Designing a nanobody against a thioredoxin family protein

The target is a thioredoxin family protein from Ignavibacteriota: MSNILENLSVINKPTRFLTFEEHHQELKEKLEKINPTDLEGLELERHNYRAINLQRTNRIIKTYSPSQEIIDAVNKINDKQNWIVITEDWCGDSAQTIPYIQKFISHNPNIELKIILRDDNYDFADEIIKEGNPRSIPRVLAFDEMGNLVFMWGSRPKEAQEIVTQGKAQGKTKEEFNKDLHLWYGRDRGKTLEKEFIEILNSL

The starting nanobody, numbered sequentially along its chain, is: EVQLQASGGGLVQAGGSLRLSCAASRSVFSYGITGWYRQAPGKQRELVASIFPRGTTNYPDSVKGRFAISRDNAENTVYLQMNSLKPEDTAVYYCNTFDDSGRLFWGQGTQVTVSS

In silico complex, binder last:
Amino acid sequence: MSNILENLSVINKPTRFLTFEEHHQELKEKLEKINPTDLEGLELERHNYRAINLQRTNRIIKTYSPSQEIIDAVNKINDKQNWIVITEDWCGDSAQTIPYIQKFISHNPNIELKIILRDDNYDFADEIIKEGNPRSIPRVLAFDEMGNLVFMWGSRPKEAQEIVTQGKAQGKTKEEFNKDLHLWYGRDRGKTLEKEFIEILNSL
Amino acid sequence: EVQLQASGGGLVQAGGSLRLSCAASRSVFSYGITGWYRQAPGKQRELVASIFPRGTTNYPDSVKGRFAISRDNAENTVYLQMNSLKPEDTAVYYCNTFDDSGRLFWGQGTQVTVSS
């Protein structure tokens, strides 16, 4: 396990890998242990996002059943892969995507999902992700057992990104277009995310 | 779809140099990581150089200091300069790159043979 992660073909190696379950448990513990009256500014804002994201994640865990098509695509991977996911528990797009990804890869034991925190790993992200917004999250970076990058995905399905782009062009506030975005996620129910991963996996 | 053409291979004496080229059918090399790999008979394909979108480069110890990857975005081409070649460098060399959607594309290989 750790041997594969030590072999990543990158200059700035990431640290403190979490499973999806560990990351989810850390989110729950923060919400249980931290009194919001002790928080202010950005930390209070992030705490509020964590609460919403717990509900989003739990709903997906409870209700999502992967399609046969994504299961078939995922099962084309015959050798071990590590899918490194750059995220933070206050990120809404992460809460609306990573639980789907975790569930559909669970059908192939060759694939392990490893979470790293963006704010602890800027050098890693800046190295790999092209100009524009290299720190936008979530990001999925899939490495083969030799440590070579096989594909990348993120930070949103293209249809979801179009909602944000059009909202900005129409002069909507961040609150307004984020509301539209998360309504779209709730209606789409991971269908577009599956299509994008199927396309990637079938092209490998 | 991106097509990659690797070229510049050949026969060279030990201690010599070669420059490989990886030409793309259109502008793609600023979007993702571009890598050079090699595969000798009976061995697994291995990375020998990569260049990241911001221009950072990476090399395994076996070629560090001897190989240099570079990029010319105006020519849609990535190069591998190979110096101080050894018989152990004999292999088919391949390039790959990612497009703006995160998909990986491979070029056809070019043979490098280093004689003693």

All structures and binding effects here are predicted by computation, and none is measured.

Does N to Y at position 58, in the binder's CDR2, help binding, hinder it, or neither? Prediction: it helps greatly. N58 only grazes the target's S9 and V10, whereas Y58 rests against both and reaches I11. The broad ring probably covers this largely nonpolar loop better than a short amide can. This mutant becomes the running best.

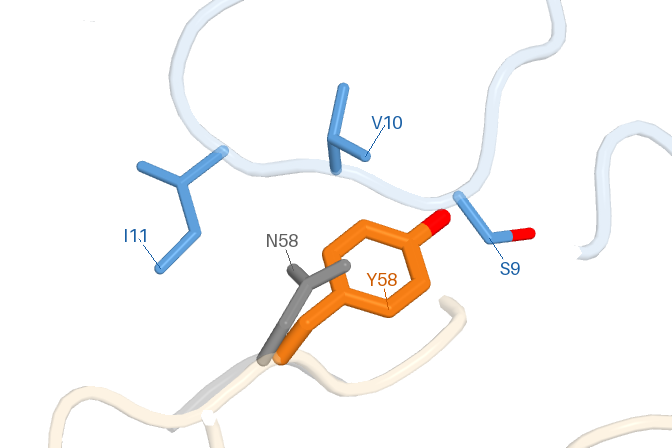
N to Y at position 58 beside the target's S9, V10 and I11, with the old side chain gray, the new one orange and target residues blue. Here and below, any dashes link polar atoms that lie close in one sampled model; the discussion ignores those that don't recur across predictions.

Would a mutant with F to M at position 52 and R to K at position 54, both in CDR2, bind more weakly or more strongly than the running best? Prediction: much more weakly. F52 lies against the target's V10, I11, E127 and I128, and R54 hydrogen-bonds to the backbone of D126. The mutant has no reliable placement on the target, and either swap could be responsible.

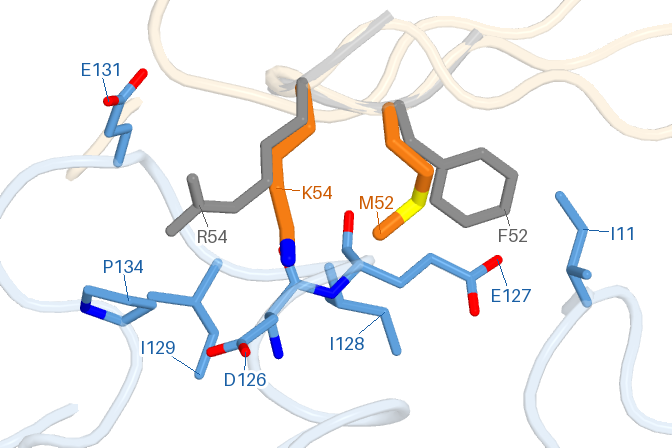
F to M at position 52 and R to K at position 54, overlaid on the earlier pose near the target's I11, D126, E127 and I128.

Is the target held more tightly or more loosely with F to N at position 98 and S to D at position 101, both in CDR3? Prediction: far more loosely. F98 nestles against the target's L149, V150, F151 and M152, while S101 hydrogen-bonds to K158. No dependable complex emerges. An amide may suit that greasy stretch poorly, though the two swaps cannot be judged separately.

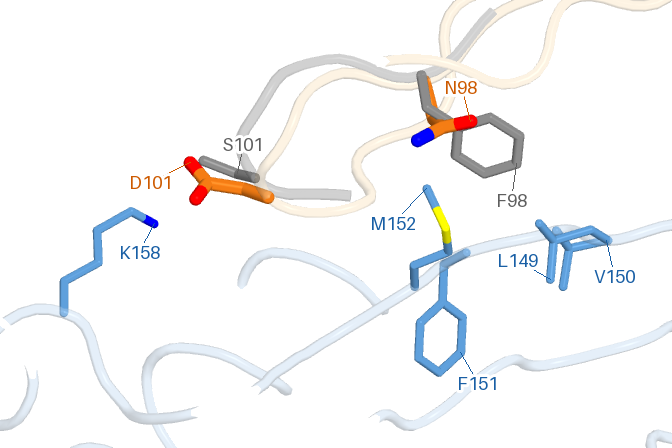
F to N at position 98 and S to D at position 101, overlaid on the earlier pose near the target's L149 to M152 and K158.

What is the verdict on G to S at position 32, in CDR1? Prediction: a large help. Neither residue keeps a steady hold on the target, so contacts do not explain the gain. Serine is less flexible than glycine and may steady the loop. The running best now carries S32 and Y58.

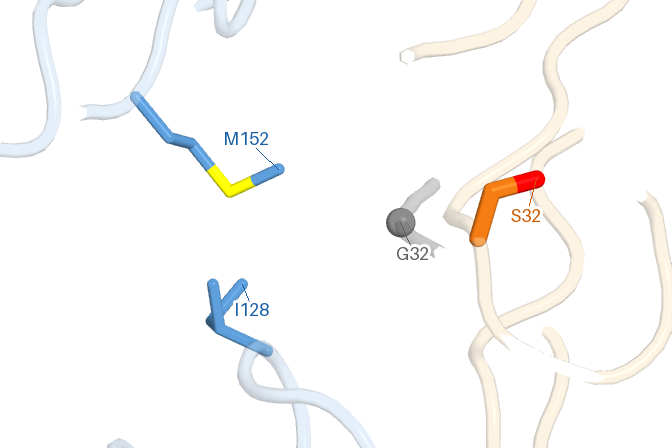
G to S at position 32, shown with the target's I128 and M152.

Would F to H at position 98 weaken binding or strengthen it? Prediction: it weakens it sharply. The binder loses its well-defined position, and with it the fit of F98 against the target's L149 to M152. Histidine keeps a flat ring but is smaller and more polar, which suggests that this patch needs a hydrophobic partner.

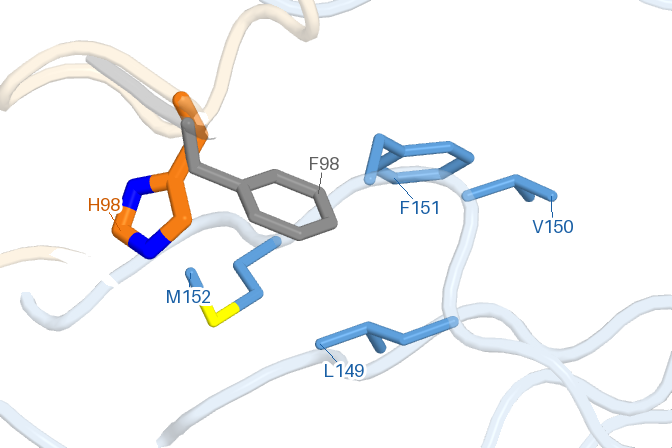
F to H at position 98, overlaid on the earlier pose beside the target's L149 to M152.

Does a mutant with R to A at position 54 and Y to E at position 58 bind more tightly or more loosely? Prediction: much more loosely. In the running best, R54 just brushes the target's D126, I129 and P134, while Y58 covers S9, V10 and I11. The mutant's placement is uncertain. Trading that ring for a charge is a plausible cause, but the loss of arginine may contribute.

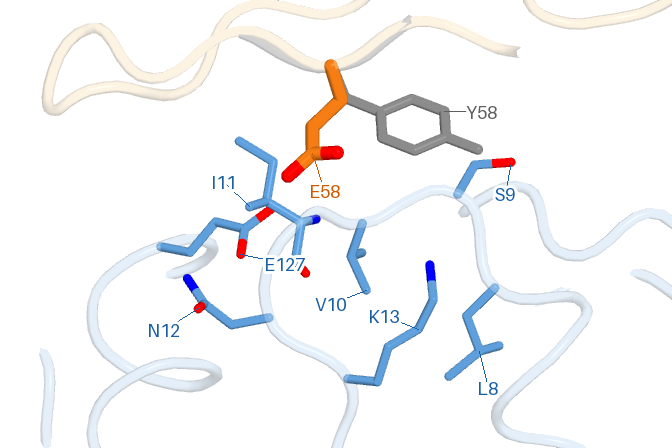
Y to E at position 58, overlaid on the earlier pose near the target's S9, V10, I11 and E127.

Is F to G at position 52 a help, a hindrance, or neither? Prediction: neither, really. F52 leans on the target's V10, E127 and I128, while G52 only skims E127. However, backbone hydrogen bonds appear from the binder's Y31 to the target's K130 and from I33 to I128, and R54 bonds to the target's I129 backbone. These may offset the missing ring. The running best keeps F52.

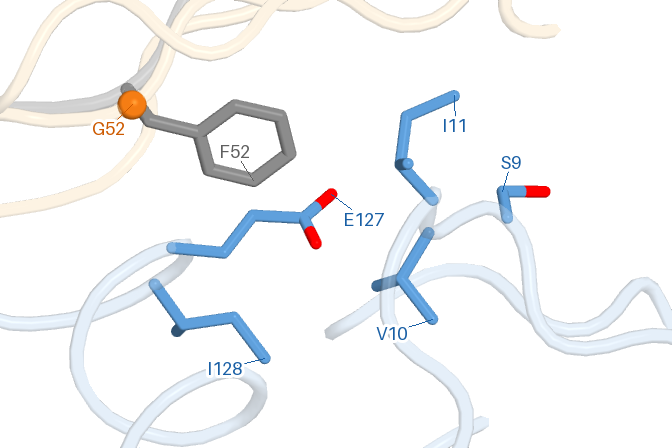
F to G at position 52, shown with the target's V10, E127 and I128.

Would Y to L at position 31, in CDR1, give weaker or stronger binding? Prediction: roughly equal binding. Both side chains lie against the target's K130. Leucine can presumably meet the lysine's hydrocarbon stem about as well as a ring does. Y31 stays.

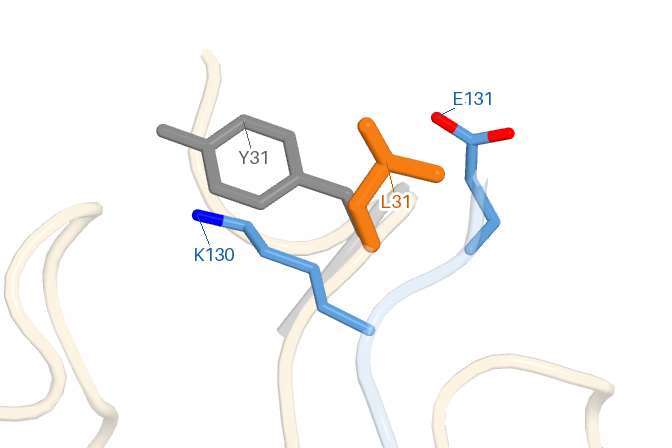
Y to L at position 31, beside the target's K130 and E131.

Does L to D at position 104, in CDR3, tighten or loosen the binder's grip? Prediction: it loosens it greatly. L104 sits against the target's V150, and with aspartate no trustworthy complex forms. A likely reason is the cost of stripping water from a negative charge beside a nonpolar side chain.

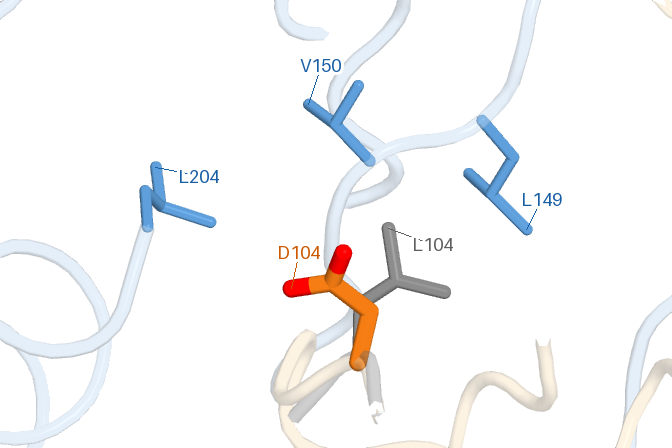
L to D at position 104, overlaid on the earlier pose near the target's L149, V150 and L204.

How about F to T at position 52: help, hindrance, or neither? Prediction: a major hindrance. The ring's contacts with the target's V10, E127 and I128 give way to an uncertain placement. Since glycine is tolerated, lost bulk alone cannot explain this. Perhaps branched threonine neither fills the ring's space nor permits the adjustment that glycine allows.

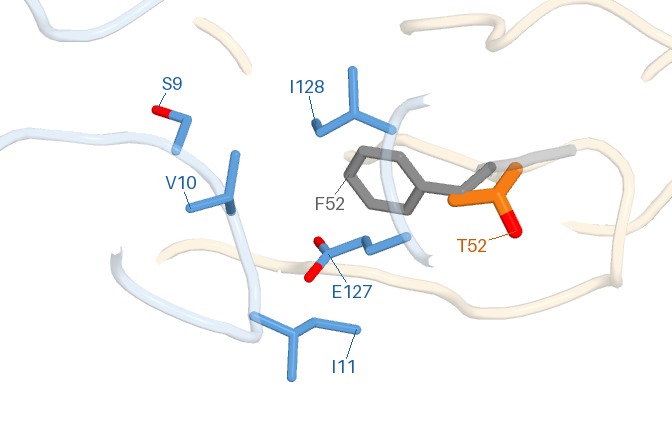
F to T at position 52, overlaid on the earlier pose near the target's V10, E127 and I128.

Would F to S at position 29, in CDR1, together with Y to W at position 58, bind more weakly or more strongly? Prediction: more strongly. F29 has no lasting target contact, but the hydroxyl-bearing S29 hydrogen-bonds to the target's K130. W58 covers S9, V10 and I11, as tyrosine does. The binder's D100 also gains a salt bridge to K130, and R54 a hydrogen bond to the I129 backbone. Neither swap can take sole credit, and both join S32 in the running best.

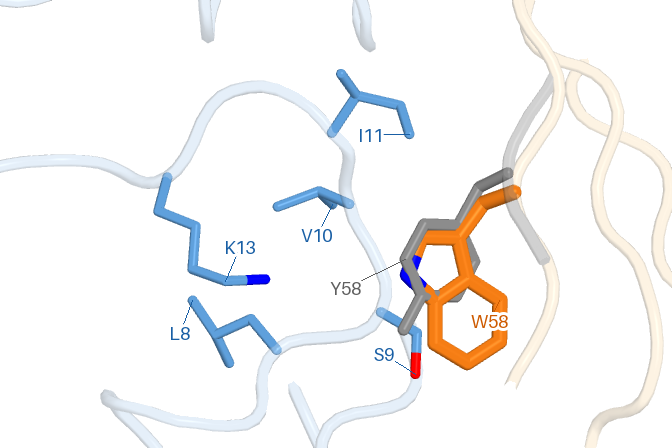
Y to W at position 58, beside the target's S9, V10 and I11.

Does the mutant with L to S at position 104 bind more tightly or more loosely? Prediction: about as well as the running best. Serine hardly reaches the target's V150, so leucine's closer contact seems dispensable. That points to charge, more than lost bulk, as aspartate's problem. L104 is retained.

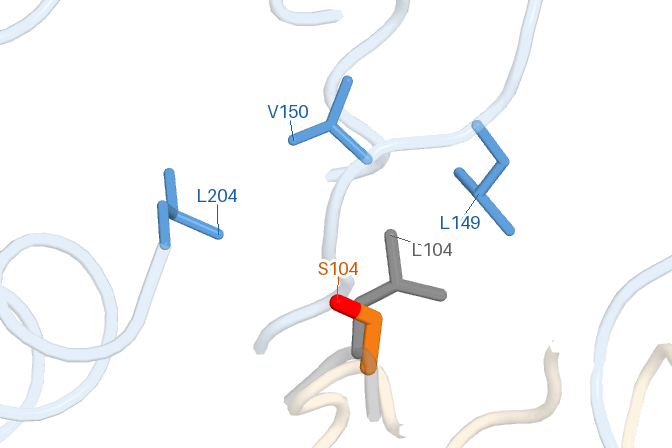
L to S at position 104, near the target's L149, V150 and L204.

Does W to N at position 58 help, hinder, or do neither? Prediction: it hinders severely. Restoring the starting residue removes the ring from the target's S9, V10 and I11, and the binder no longer settles convincingly. This agrees with the first mutant: the loop appears to favor a broad aromatic surface.

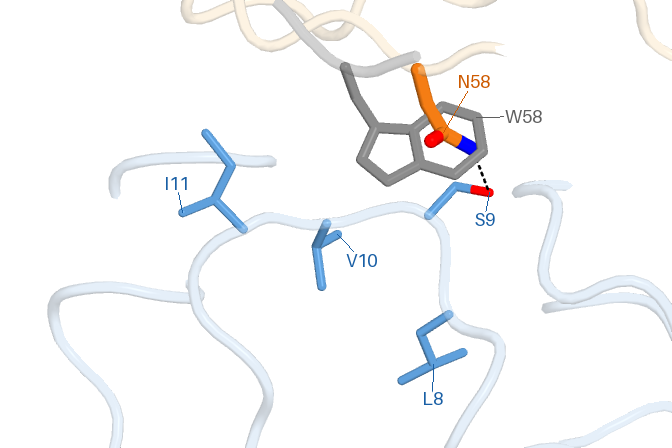
W to N at position 58, shown with the target's L8 to I11.

Would G to A at position 102 with L to R at position 104, both in CDR3, weaken or strengthen binding? Prediction: they weaken it greatly. G102 makes a backbone-to-backbone hydrogen bond with the target's M152, and L104 touches V150. The mutant finds no credible binding position. A methyl group may crowd the backbone pairing, or arginine's charge may sit badly beside V150.

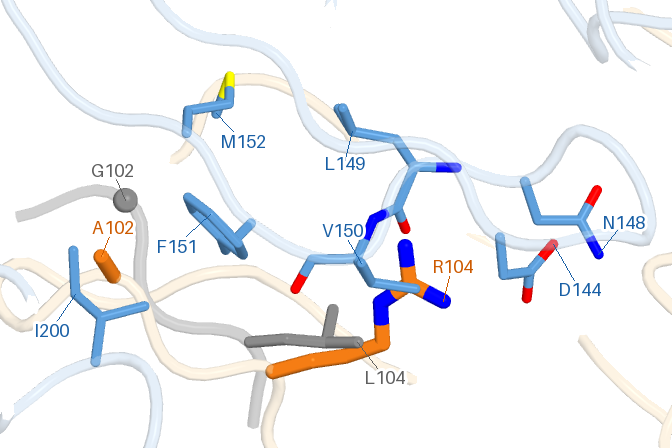
G to A at position 102 and L to R at position 104, overlaid on the earlier pose near the target's V150, F151 and M152.

Is binding tighter or looser with T to A at position 57, in CDR2, and G to S at position 102? Prediction: far looser, with no dependable arrangement of the two proteins. T57 makes only glancing contact with the target's I11, so suspicion falls on disturbing the bond from G102 to M152. Glycine allows close approaches and backbone angles that other residues resist, though this pair does not isolate its role.

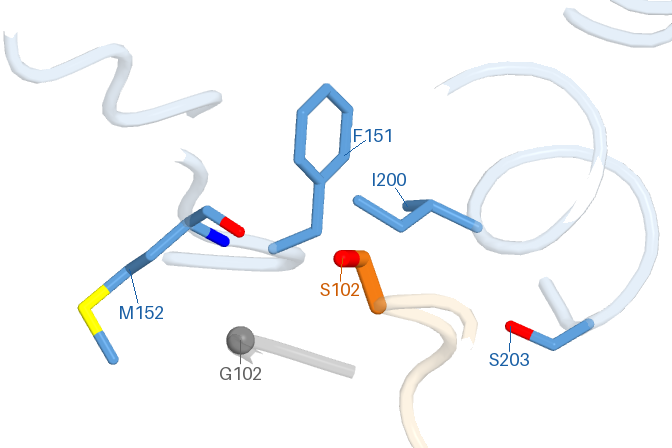
G to S at position 102, overlaid on the earlier pose near the target's F151, M152 and I200.

What is the verdict on F to L at position 98 with G to F at position 102? Prediction: a large hindrance. The swaps shrink the side chain facing the target's L149 to M152 and add a bulky ring where the binder's backbone meets M152. The complex becomes ill-defined, and either change could account for it.

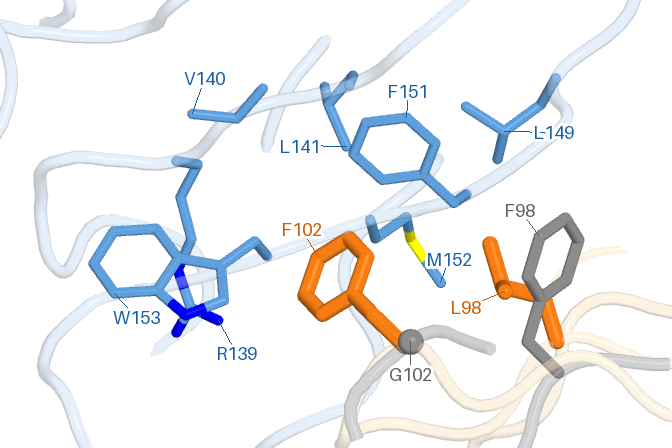
F to L at position 98 and G to F at position 102, overlaid on the earlier pose near the target's L149, F151 and M152.

The best design overall carries F to S at position 29, G to S at position 32 and N to W at position 58. It has a confidently modelled interface and is predicted to bind far better than the start.

Its sequence is: EVQLQASGGGLVQAGGSLRLSCAASRSVSSYSITGWYRQAPGKQRELVASIFPRGTTWYPDSVKGRFAISRDNAENTVYLQMNSLKPEDTAVYYCNTFDDSGRLFWGQGTQVTVSS

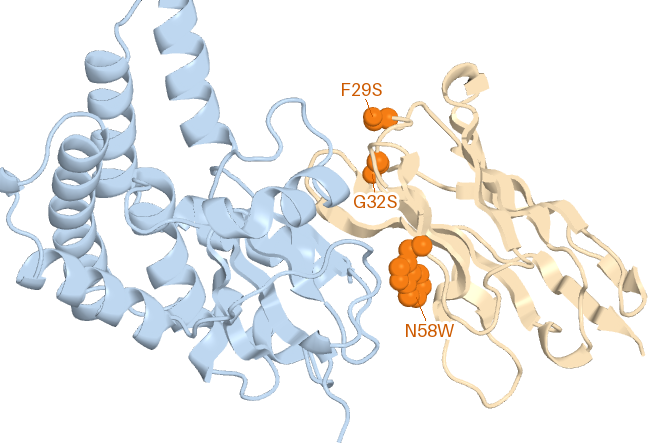
The final complex, with the target pale blue, the binder pale orange and the side chains that differ from the start as orange spheres.

The predictions favor a binder that covers two largely hydrophobic patches: a large aromatic, Y or W, at position 58 against the target's S9 to I11, and F98 against L149 to M152. Beside the second patch, they favor keeping G102 for its backbone bond to M152, although every replacement there comes with another swap. They also favor S32 over glycine, despite its lack of steady contact.

Polar partners complete the modelled interface. The binder's S29 and D100 engage the target's K130, R54 bonds to the backbone of D126 and I129, S101 bonds to K158, and R103 pairs with E199. There is some freedom at position 31 (Y or L), position 104 (L or S) and position 52 (F or G). The predictions argue against polar replacements for F98, giving up the ring at position 58, threonine at position 52 and a negative charge at position 104.